Side-Chain Replacements in an Antibody Fv Directed at a Simkania Polyketide Cyclase

Target, a Simkania polyketide cyclase (possibly one domain of it): MSIFKWNSEFVVEVEMPLQRVWEYCLDFNNWAKGDKRIEYFSCDTKLDLGAQVKGKIKGRPTFVTILVTNFREYERLDTLTKAPFFKQETTFIIEEMSSEKTKLKQKVHVSSPFTLFMKGFYEKHVTTHKDLFLKGLNS

Starting antibody Fv: VH: EVKLVESGGGLVKPGGSLKLSCAASGFTVQKTEMSWVRQTADKRLEWVASITSRGITYYSGSVKGRFTISRDIARNILYLQMSSLRSEDTAMYYCARFIMMQAALTYWGQGTLVTVSA VL: DVVVTQTPLSLPVSLGDQASISCRSSQSLLDNYGENLLEWYLQKPGQSPKLLIYKASNRYSGVPDRFSGSGSGTDFTLKISRVEAEDLGVYYCFQSLQYPYTFGGGTKLEIK

Backbone model:
Amino acid sequence: MSIFKWNSEFVVEVEMPLQRVWEYCLDFNNWAKGDKRIEYFSCDTKLDLGAQVKGKIKGRPTFVTILVTNFREYERLDTLTKAPFFKQETTFIIEEMSSEKTKLKQKVHVSSPFTLFMKGFYEKHVTTHKDLFLKGLNS
Amino acid sequence: EVKLVESGGGLVKPGGSLKLSCAASGFTVQKTEMSWVRQTADKRLEWVASITSRGITYYSGSVKGRFTISRDIARNILYLQMSSLRSEDTAMYYCARFIMMQAALTYWGQGTLVTVSA
Amino acid sequence: DVVVTQTPLSLPVSLGDQASISCRSSQSLLDNYGENLLEWYLQKPGQSPKLLIYKASNRYSGVPDRFSGSGSGTDFTLKISRVEAEDLGVYYCFQSLQYPYTFGGGTKLEIK
């Protein structure tokens, strides 16, 4: 049995103070800009290790749950989204380069035990979300 | 540009105290993990202490209870308060910034020499 | 505590030679995310240590591609494909998986 696996990474430098980049990454609504399937993200607790972020699915009484699996304030945020036959891990790492410049790295890892061929869909989907995420950051 | 400049080293007698400073520029010490590393005359390197962005401190077993890592956030300075100094503490002391992207001590200062001698 | 052990302690070479340095860890350096948290530093005479390789195999910015790192788990290797005069100095491996962070004992790369 083959497992579908897909990885993506980008690194950018933005002309923005570290704290603004960090706060942008912590707002999960920025992750899914233009995603028509999600109405909003919310978290009932302070965003920290072990926090559960809930994404309201449009037109359904259901939520997707994102677990914070690593949290280093001002430095790193790791998350896990786990669903039947699907797992996505996302990592954001930031580094202060100067008072007005921040380096941001994102890694995405997706795995599924099997299913129909989905590589092209994930590549397009993640590329679209990356572009919208970065556009929102630079606005 | 990231810069780290250590100071406060010198000659001190066993049992004495000394406070090292590390002046940082190009980044905010409060928003990153910072470390002290020392190098003895035989060129061995030893990690000494770290302080995280949240202020949680960690120490090597060789200095725990005698050394205190701290910082002055307003001045952007990292400190190492050394007490009960021993001859084994004689070393070049480096300030270093830990970067999560490399999981490494990526930026180092030039060091300040501490000599503990009777 | 994690102990990392370097061999050799001294490595005499001729310029243009290939050089290889080994680092062994007392326990696996693989983290929960599949990364090997083993780094390599070079310290030239009169200078501070400088990062060469991070996470076992990634060259840091500005490091020439004649440097390569490899290995996983407990066994790691740094290779220099063609040694140049600017490569001389002391090489250290370093583990960042857990506190206390630890360095190898160093390998002095020097001319025969």

The site lies mainly on β-strands, around target residues Thr69–Asp78, Ile93–Ser98 and Lys103–Lys107, bordered by loops and by helical Leu18 and Gln19. Antibody residues carry H: (heavy) or L: (light) and are numbered sequentially along each chain; target residues have no prefix. All structures and effects on binding come from a predictive model, not from measurement.

Design 1. H:Met101→Glu changes a CDR-H3 residue lying against Ile93, Ile94, Glu95, Lys103, Leu104 and Lys105. The replacement is predicted to leave a much weaker binder than the starting design. No reliable pose emerges. Despite the nearby lysines, a carboxylate probably suits neither this partly nonpolar patch nor the neighboring Glu95.

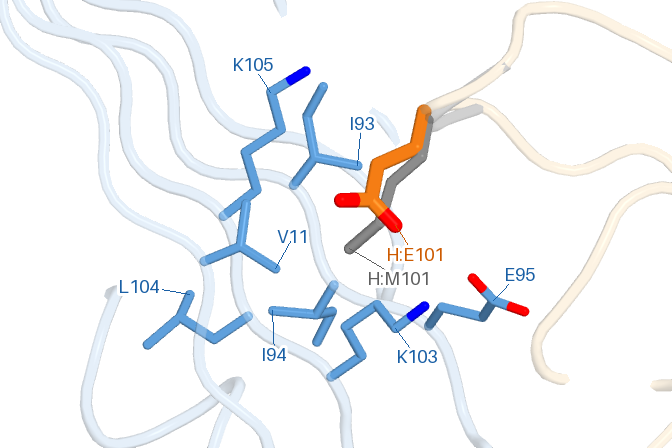
H:Met101→Glu overlaid on the earlier pose near Ile93, Glu95 and Lys103, with the old side chain gray, the new one orange and target residues blue. Dashes in these pictures mark polar contacts in a single prediction; the text counts only contacts that most of the models share.

Design 2. H:Thr28→Lys alters a CDR-H1 residue that hydrogen-bonds to Glu96 through both backbone and side chain. The predicted effect on binding is strongly unfavorable. The complex cannot be modelled with confidence. Opposite charge is evidently not enough; lysine may be too long and flexible for this close pairing.

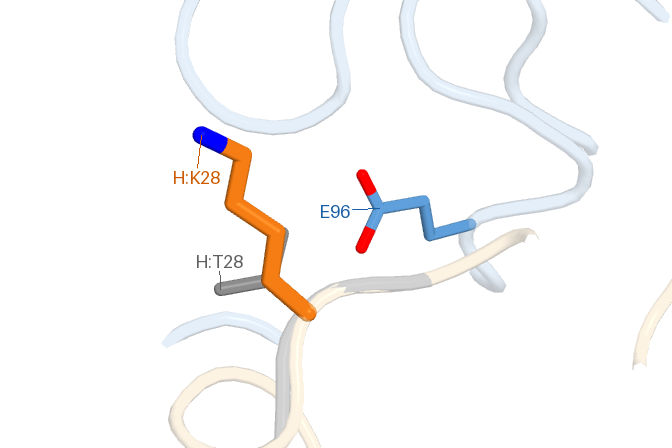
H:Thr28→Lys overlaid on the earlier pose beside Glu96.

Design 3. H:Arg97→Asp reverses the charge of a CDR-H3 residue hydrogen-bonded to the backbone of Glu96. In the model it appears highly detrimental to binding. The pose is uncertain, but aspartate presumably loses both reach and hydrogen-bond donors while bringing negative charge toward Glu95 and Glu96.

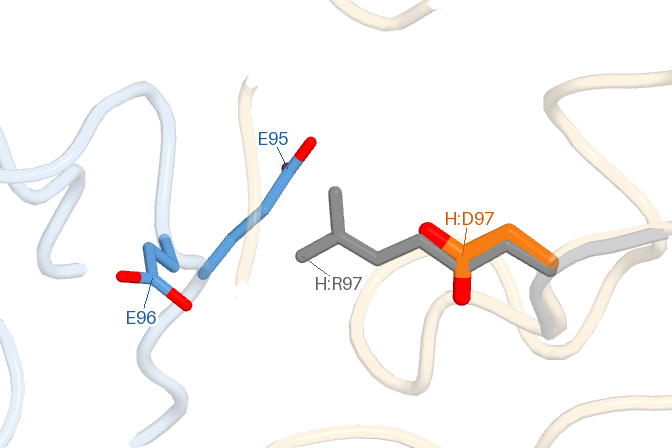
H:Arg97→Asp overlaid on the earlier pose near Glu95 and Glu96.

Design 4. H:Thr28→His returns to the threonine that hydrogen-bonds to Glu96. Predicted engagement of the target intensifies, and this variant becomes the running best. Histidine keeps both bonds and also rests against Glu96. Its compact polar ring probably adds contact surface without disturbing the pairing.

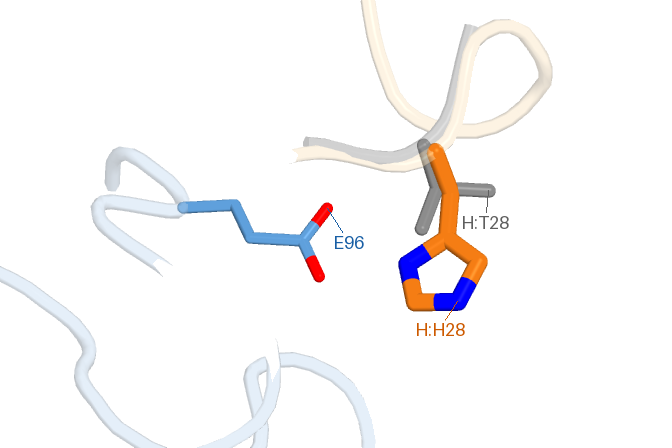
H:Thr28→His beside Glu96.

Design 5. H:Gly26→Tyr and H:Lys31→Gln are made together in CDR-H1, where the glycine grazes Glu96 through Ser99 and the lysine lies against Leu18 and Tyr74. Predicted recognition is far poorer than in the running best. No dependable pose results. Tyrosine might crowd the loop, or glutamine cover Leu18 and Tyr74 less well; the effects cannot be separated.

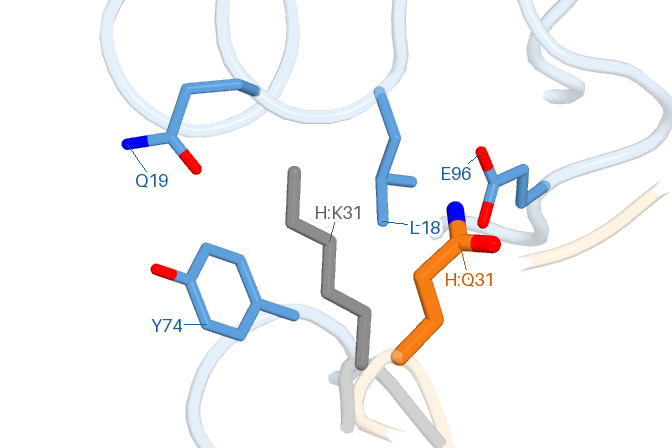
H:Lys31→Gln overlaid on the earlier pose near Leu18, Gln19 and Tyr74.

Design 6. H:Tyr107→Lys replaces a CDR-H3 residue hydrogen-bonded to Glu95. This is expected to leave a much weaker binder. The model finds no convincing placement. Lysine could in principle pair with glutamate, so the loss may concern the aromatic ring and its support of the loop.

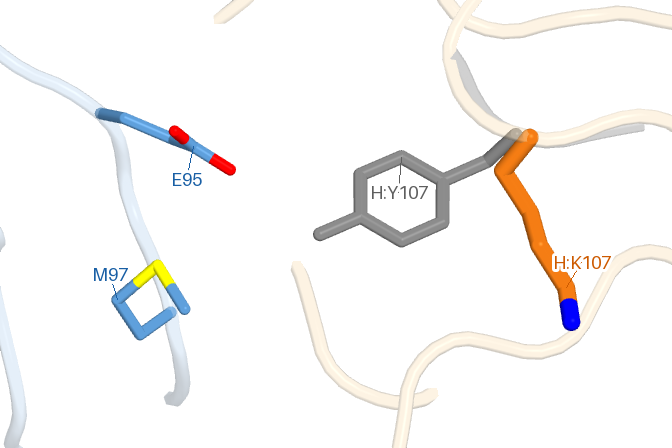
H:Tyr107→Lys overlaid on the earlier pose near Glu95 and Met97.

Design 7. H:Ser53→Thr in CDR-H2 and H:Arg97→Lys alter residues that hydrogen-bond to the backbones of Glu73 and Glu96, respectively. The computed effect is strongly unfavorable. Both changes are conservative, yet the pose becomes unreliable. Lysine may fail to reproduce arginine's bonding geometry, although this design isolates neither replacement.

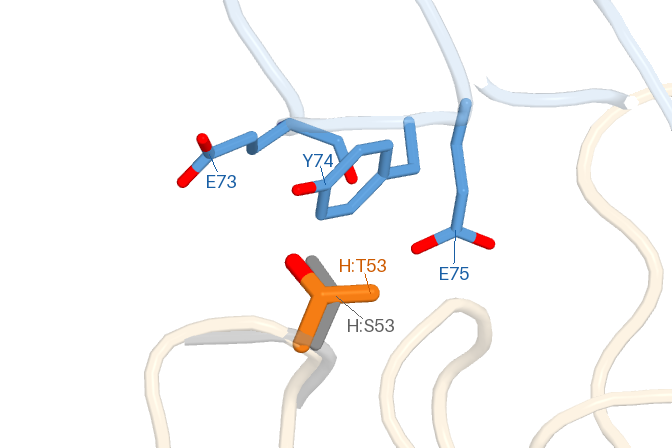
H:Ser53→Thr overlaid on the earlier pose beside Glu73, Tyr74 and Glu75.

Design 8. H:Phe98→Gln changes a CDR-H3 residue that only brushes Glu75. It appears severely detrimental to predicted binding. No trustworthy pose remains. Target contacts do not explain this; the ring may help shape the antibody's own binding surface.

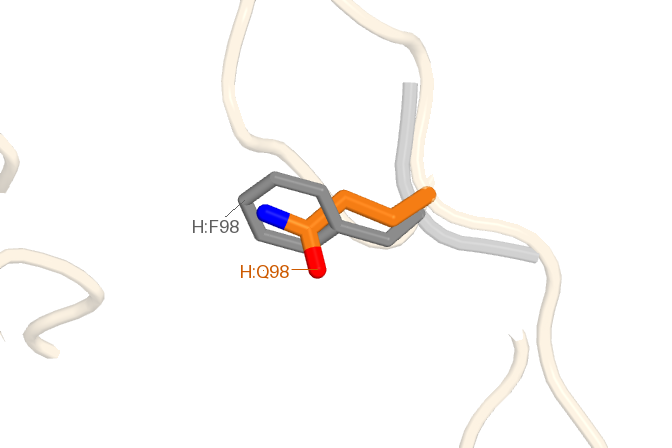
H:Phe98→Gln overlaid on the earlier pose, with no target residue close enough to draw.

Design 9. H:Lys31→Tyr and H:Ile99→Thr change a residue lying against Leu18 and Tyr74 and a CDR-H3 residue lying against Glu95. Modelled engagement intensifies, and both replacements join H:His28 in the running best. Each keeps its partners, while H:Tyr107 loses its bond to Glu95. An aromatic ring plausibly suits Leu18 and Tyr74, and a small polar residue suits glutamate, but neither can be credited alone.

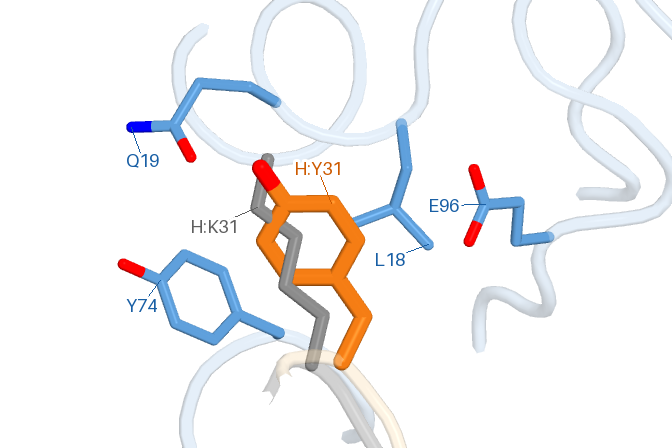
H:Lys31→Tyr near Leu18, Gln19 and Tyr74.

Design 10. H:Tyr31→Ser removes the ring beside Leu18 and Tyr74, while L:Glu35→Tyr alters a CDR-L1 residue salt-bridged to Lys107. Predicted recognition falls far below that of the running best. Serine keeps Tyr74 and hydrogen-bonds to Glu96 but loses Leu18. The new tyrosine touches and hydrogen-bonds to Lys107, and H:Met100 slips off Arg76 and Ile93. The new hydrogen bonds, including others elsewhere, apparently cannot replace the lost packing and charge pair.

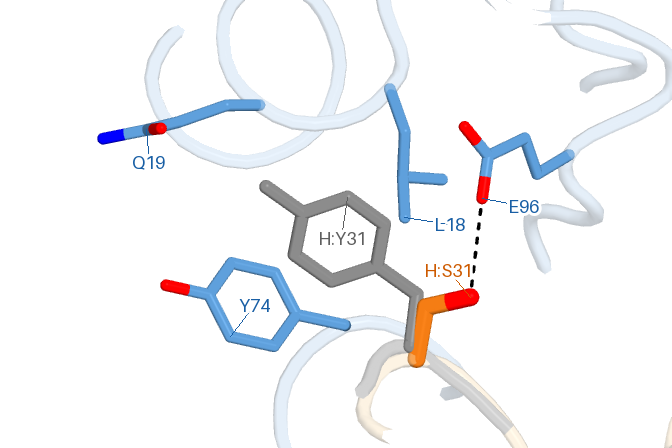
H:Tyr31→Ser near Leu18, Tyr74 and Glu96.

Design 11. H:Ser53→Asn enlarges a residue now hydrogen-bonded to Glu75 and the Glu73 backbone. It leaves a weaker binder by prediction. Both bonds persist and H:Tyr107 regains Glu95, so the contacts offer no explanation. The amide may simply fit less comfortably than a hydroxyl.

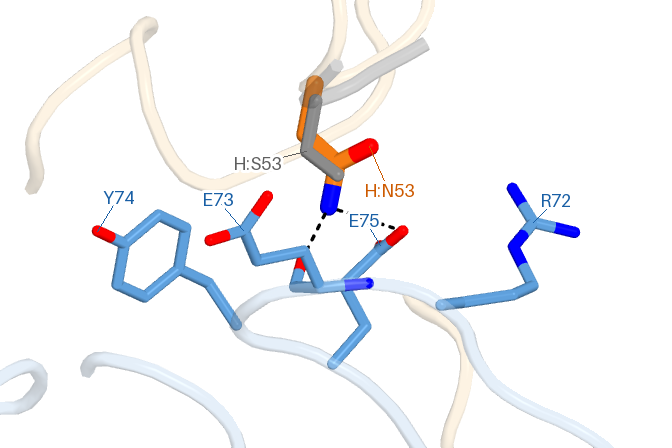
H:Ser53→Asn beside Glu73 and Glu75.

Design 12. H:His28→Asn changes the residue paired with Glu96, and L:Tyr33→Glu a CDR-L1 residue resting on Asp78. The predicted effect is unfavorable. Asparagine keeps the same kinds of contact as histidine. Glutamate forms salt bridges with Arg76 and Lys107 but sits close to Asp78. Repulsion there, or the loss of either ring, may outweigh the new charge pairs.

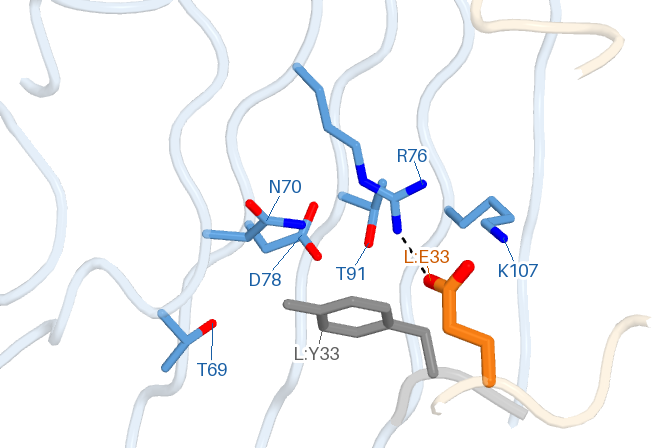
L:Tyr33→Glu among Arg76, Asp78 and Lys107.

Design 13. H:Tyr31→Met replaces the ring against Leu18 and Tyr74, and H:Ser53→Gly removes the hydroxyl bonded to Glu73 and Glu75. The pair appears detrimental to modelled binding. Methionine covers Leu18, Gln19 and Tyr74, but glycine makes no lasting contact, and H:Met100 loses Ile93. The missing hydroxyl is a plausible cause, though methionine may contribute.

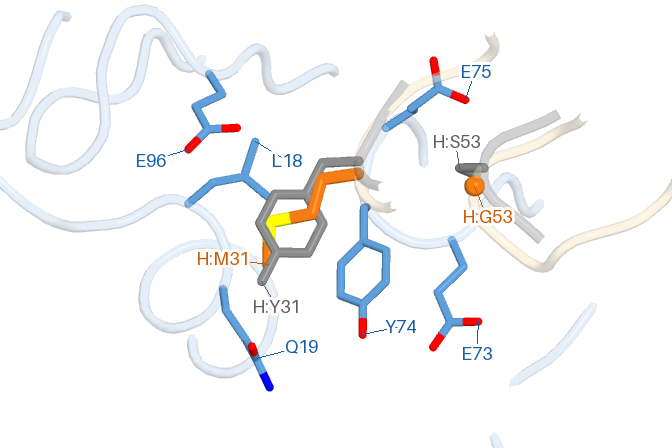
H:Tyr31→Met and H:Ser53→Gly with Leu18, Tyr74, Glu73 and Glu75.

Design 14. H:Gly26→Ile and H:Ser53→Thr change a glycine that skims Met97 and Ser98 and the serine bonded to Glu73 and Glu75. Predicted engagement intensifies, and both enter the running best. Isoleucine settles against Ser98. Threonine keeps the Glu73 backbone bond and now leans on Glu75, which gains a backbone hydrogen bond with H:Glu33. Closer packing at either position could be responsible. Threonine's acceptability here suggests that H:Arg97→Lys was the liability in design 7.

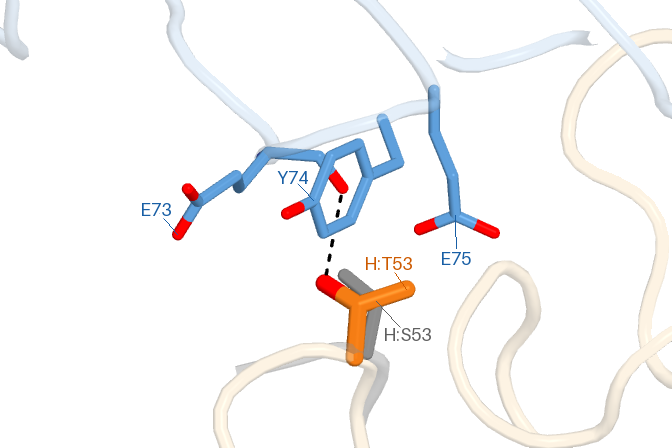
H:Ser53→Thr beside Glu73, Tyr74 and Glu75.

Design 15. H:Arg54→Glu reverses a CDR-H2 charge that lies near Lys46 and forms salt bridges with Asp48 and Glu73. Computed recognition is poorer than in the running best. Glutamate still touches Glu73 and hydrogen-bonds to its backbone, but both salt bridges disappear. These probably matter more than relieving repulsion from Lys46.

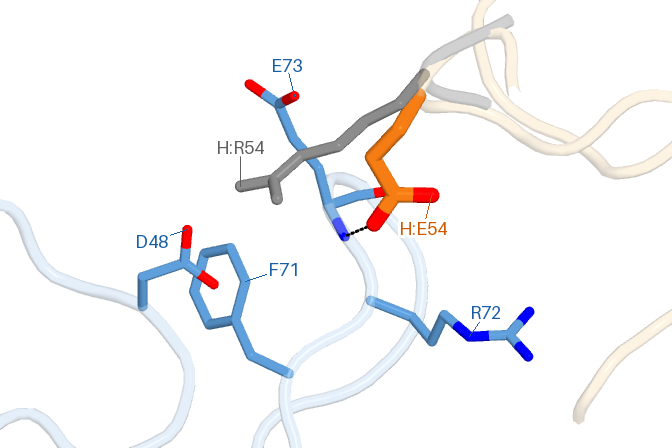
H:Arg54→Glu near Asp48 and Glu73.

Design 16. H:Thr53→Ser alters the residue against Glu73 and Glu75, while H:Met100→Gly removes a CDR-H3 side chain spanning Arg72, Glu75, Arg76 and Ile93. The pair is predicted to leave a weaker binder. Serine hydrogen-bonds to Glu75 and the Glu73 backbone, whereas glycine scarcely reaches the target. Lost methionine packing is the likelier cause, although it is not isolated.

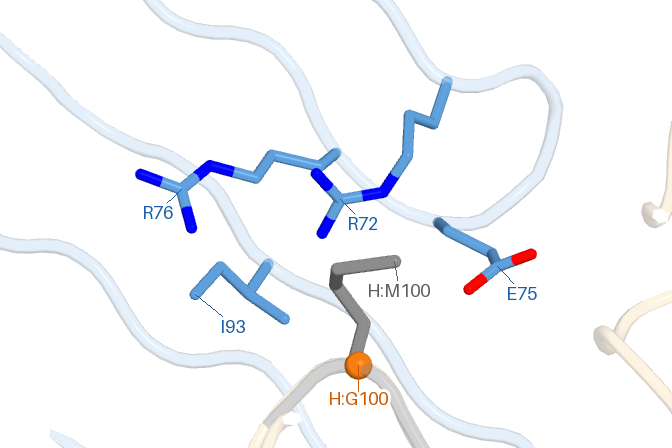
H:Met100→Gly near Arg72, Glu75, Arg76 and Ile93.

The best overall is design 14, which carries H:Gly26→Ile, H:Thr28→His, H:Lys31→Tyr, H:Ser53→Thr and H:Ile99→Thr. Its interface is confidently modelled, and it is predicted to bind far better than the starting design.

Final sequence: VH: EVKLVESGGGLVKPGGSLKLSCAASIFHVQYTEMSWVRQTADKRLEWVASITTRGITYYSGSVKGRFTISRDIARNILYLQMSSLRSEDTAMYYCARFTMMQAALTYWGQGTLVTVSA VL: DVVVTQTPLSLPVSLGDQASISCRSSQSLLDNYGENLLEWYLQKPGQSPKLLIYKASNRYSGVPDRFSGSGSGTDFTLKISRVEAEDLGVYYCFQSLQYPYTFGGGTKLEIK

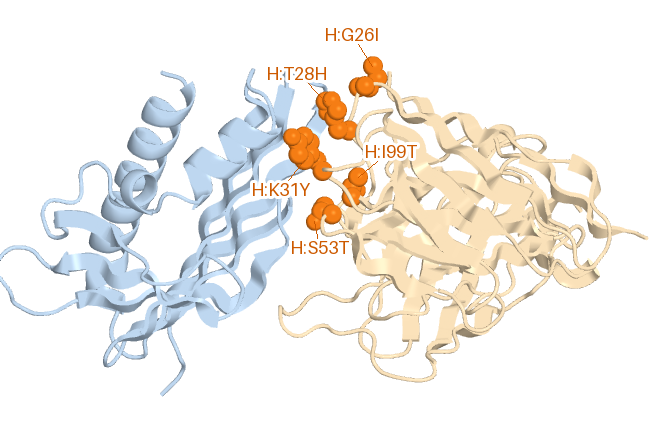
The final complex, with the target pale blue, the binder pale orange and side chains that differ from the start as orange spheres.

The predictions favor a binder that combines close packing with well-placed polar groups. H:Met100 and H:Met101 supply long, uncharged side chains across the strands around Ile93. Glu96 is best met by a compact polar ring at H:28 and by arginine at H:97, while the acidic pair Asp48 and Glu73 calls for arginine at H:54. On the less certain evidence of paired replacements, the predictions also favor tyrosine at H:31 against Leu18 and Tyr74, small hydroxyl side chains at H:53 and H:99, isoleucine at H:26, and retention of L:Tyr33 and of L:Glu35 opposite Lys107.

They disfavor acids at H:54, H:97 and H:101, an amide at H:53, and loss of the rings of H:Phe98 and H:Tyr107, however sparse their target contacts. Lysine introduced at H:28 or H:107 fares badly despite the glutamates opposite: on this surface, complementary charge seems to help only when the side chain also fits.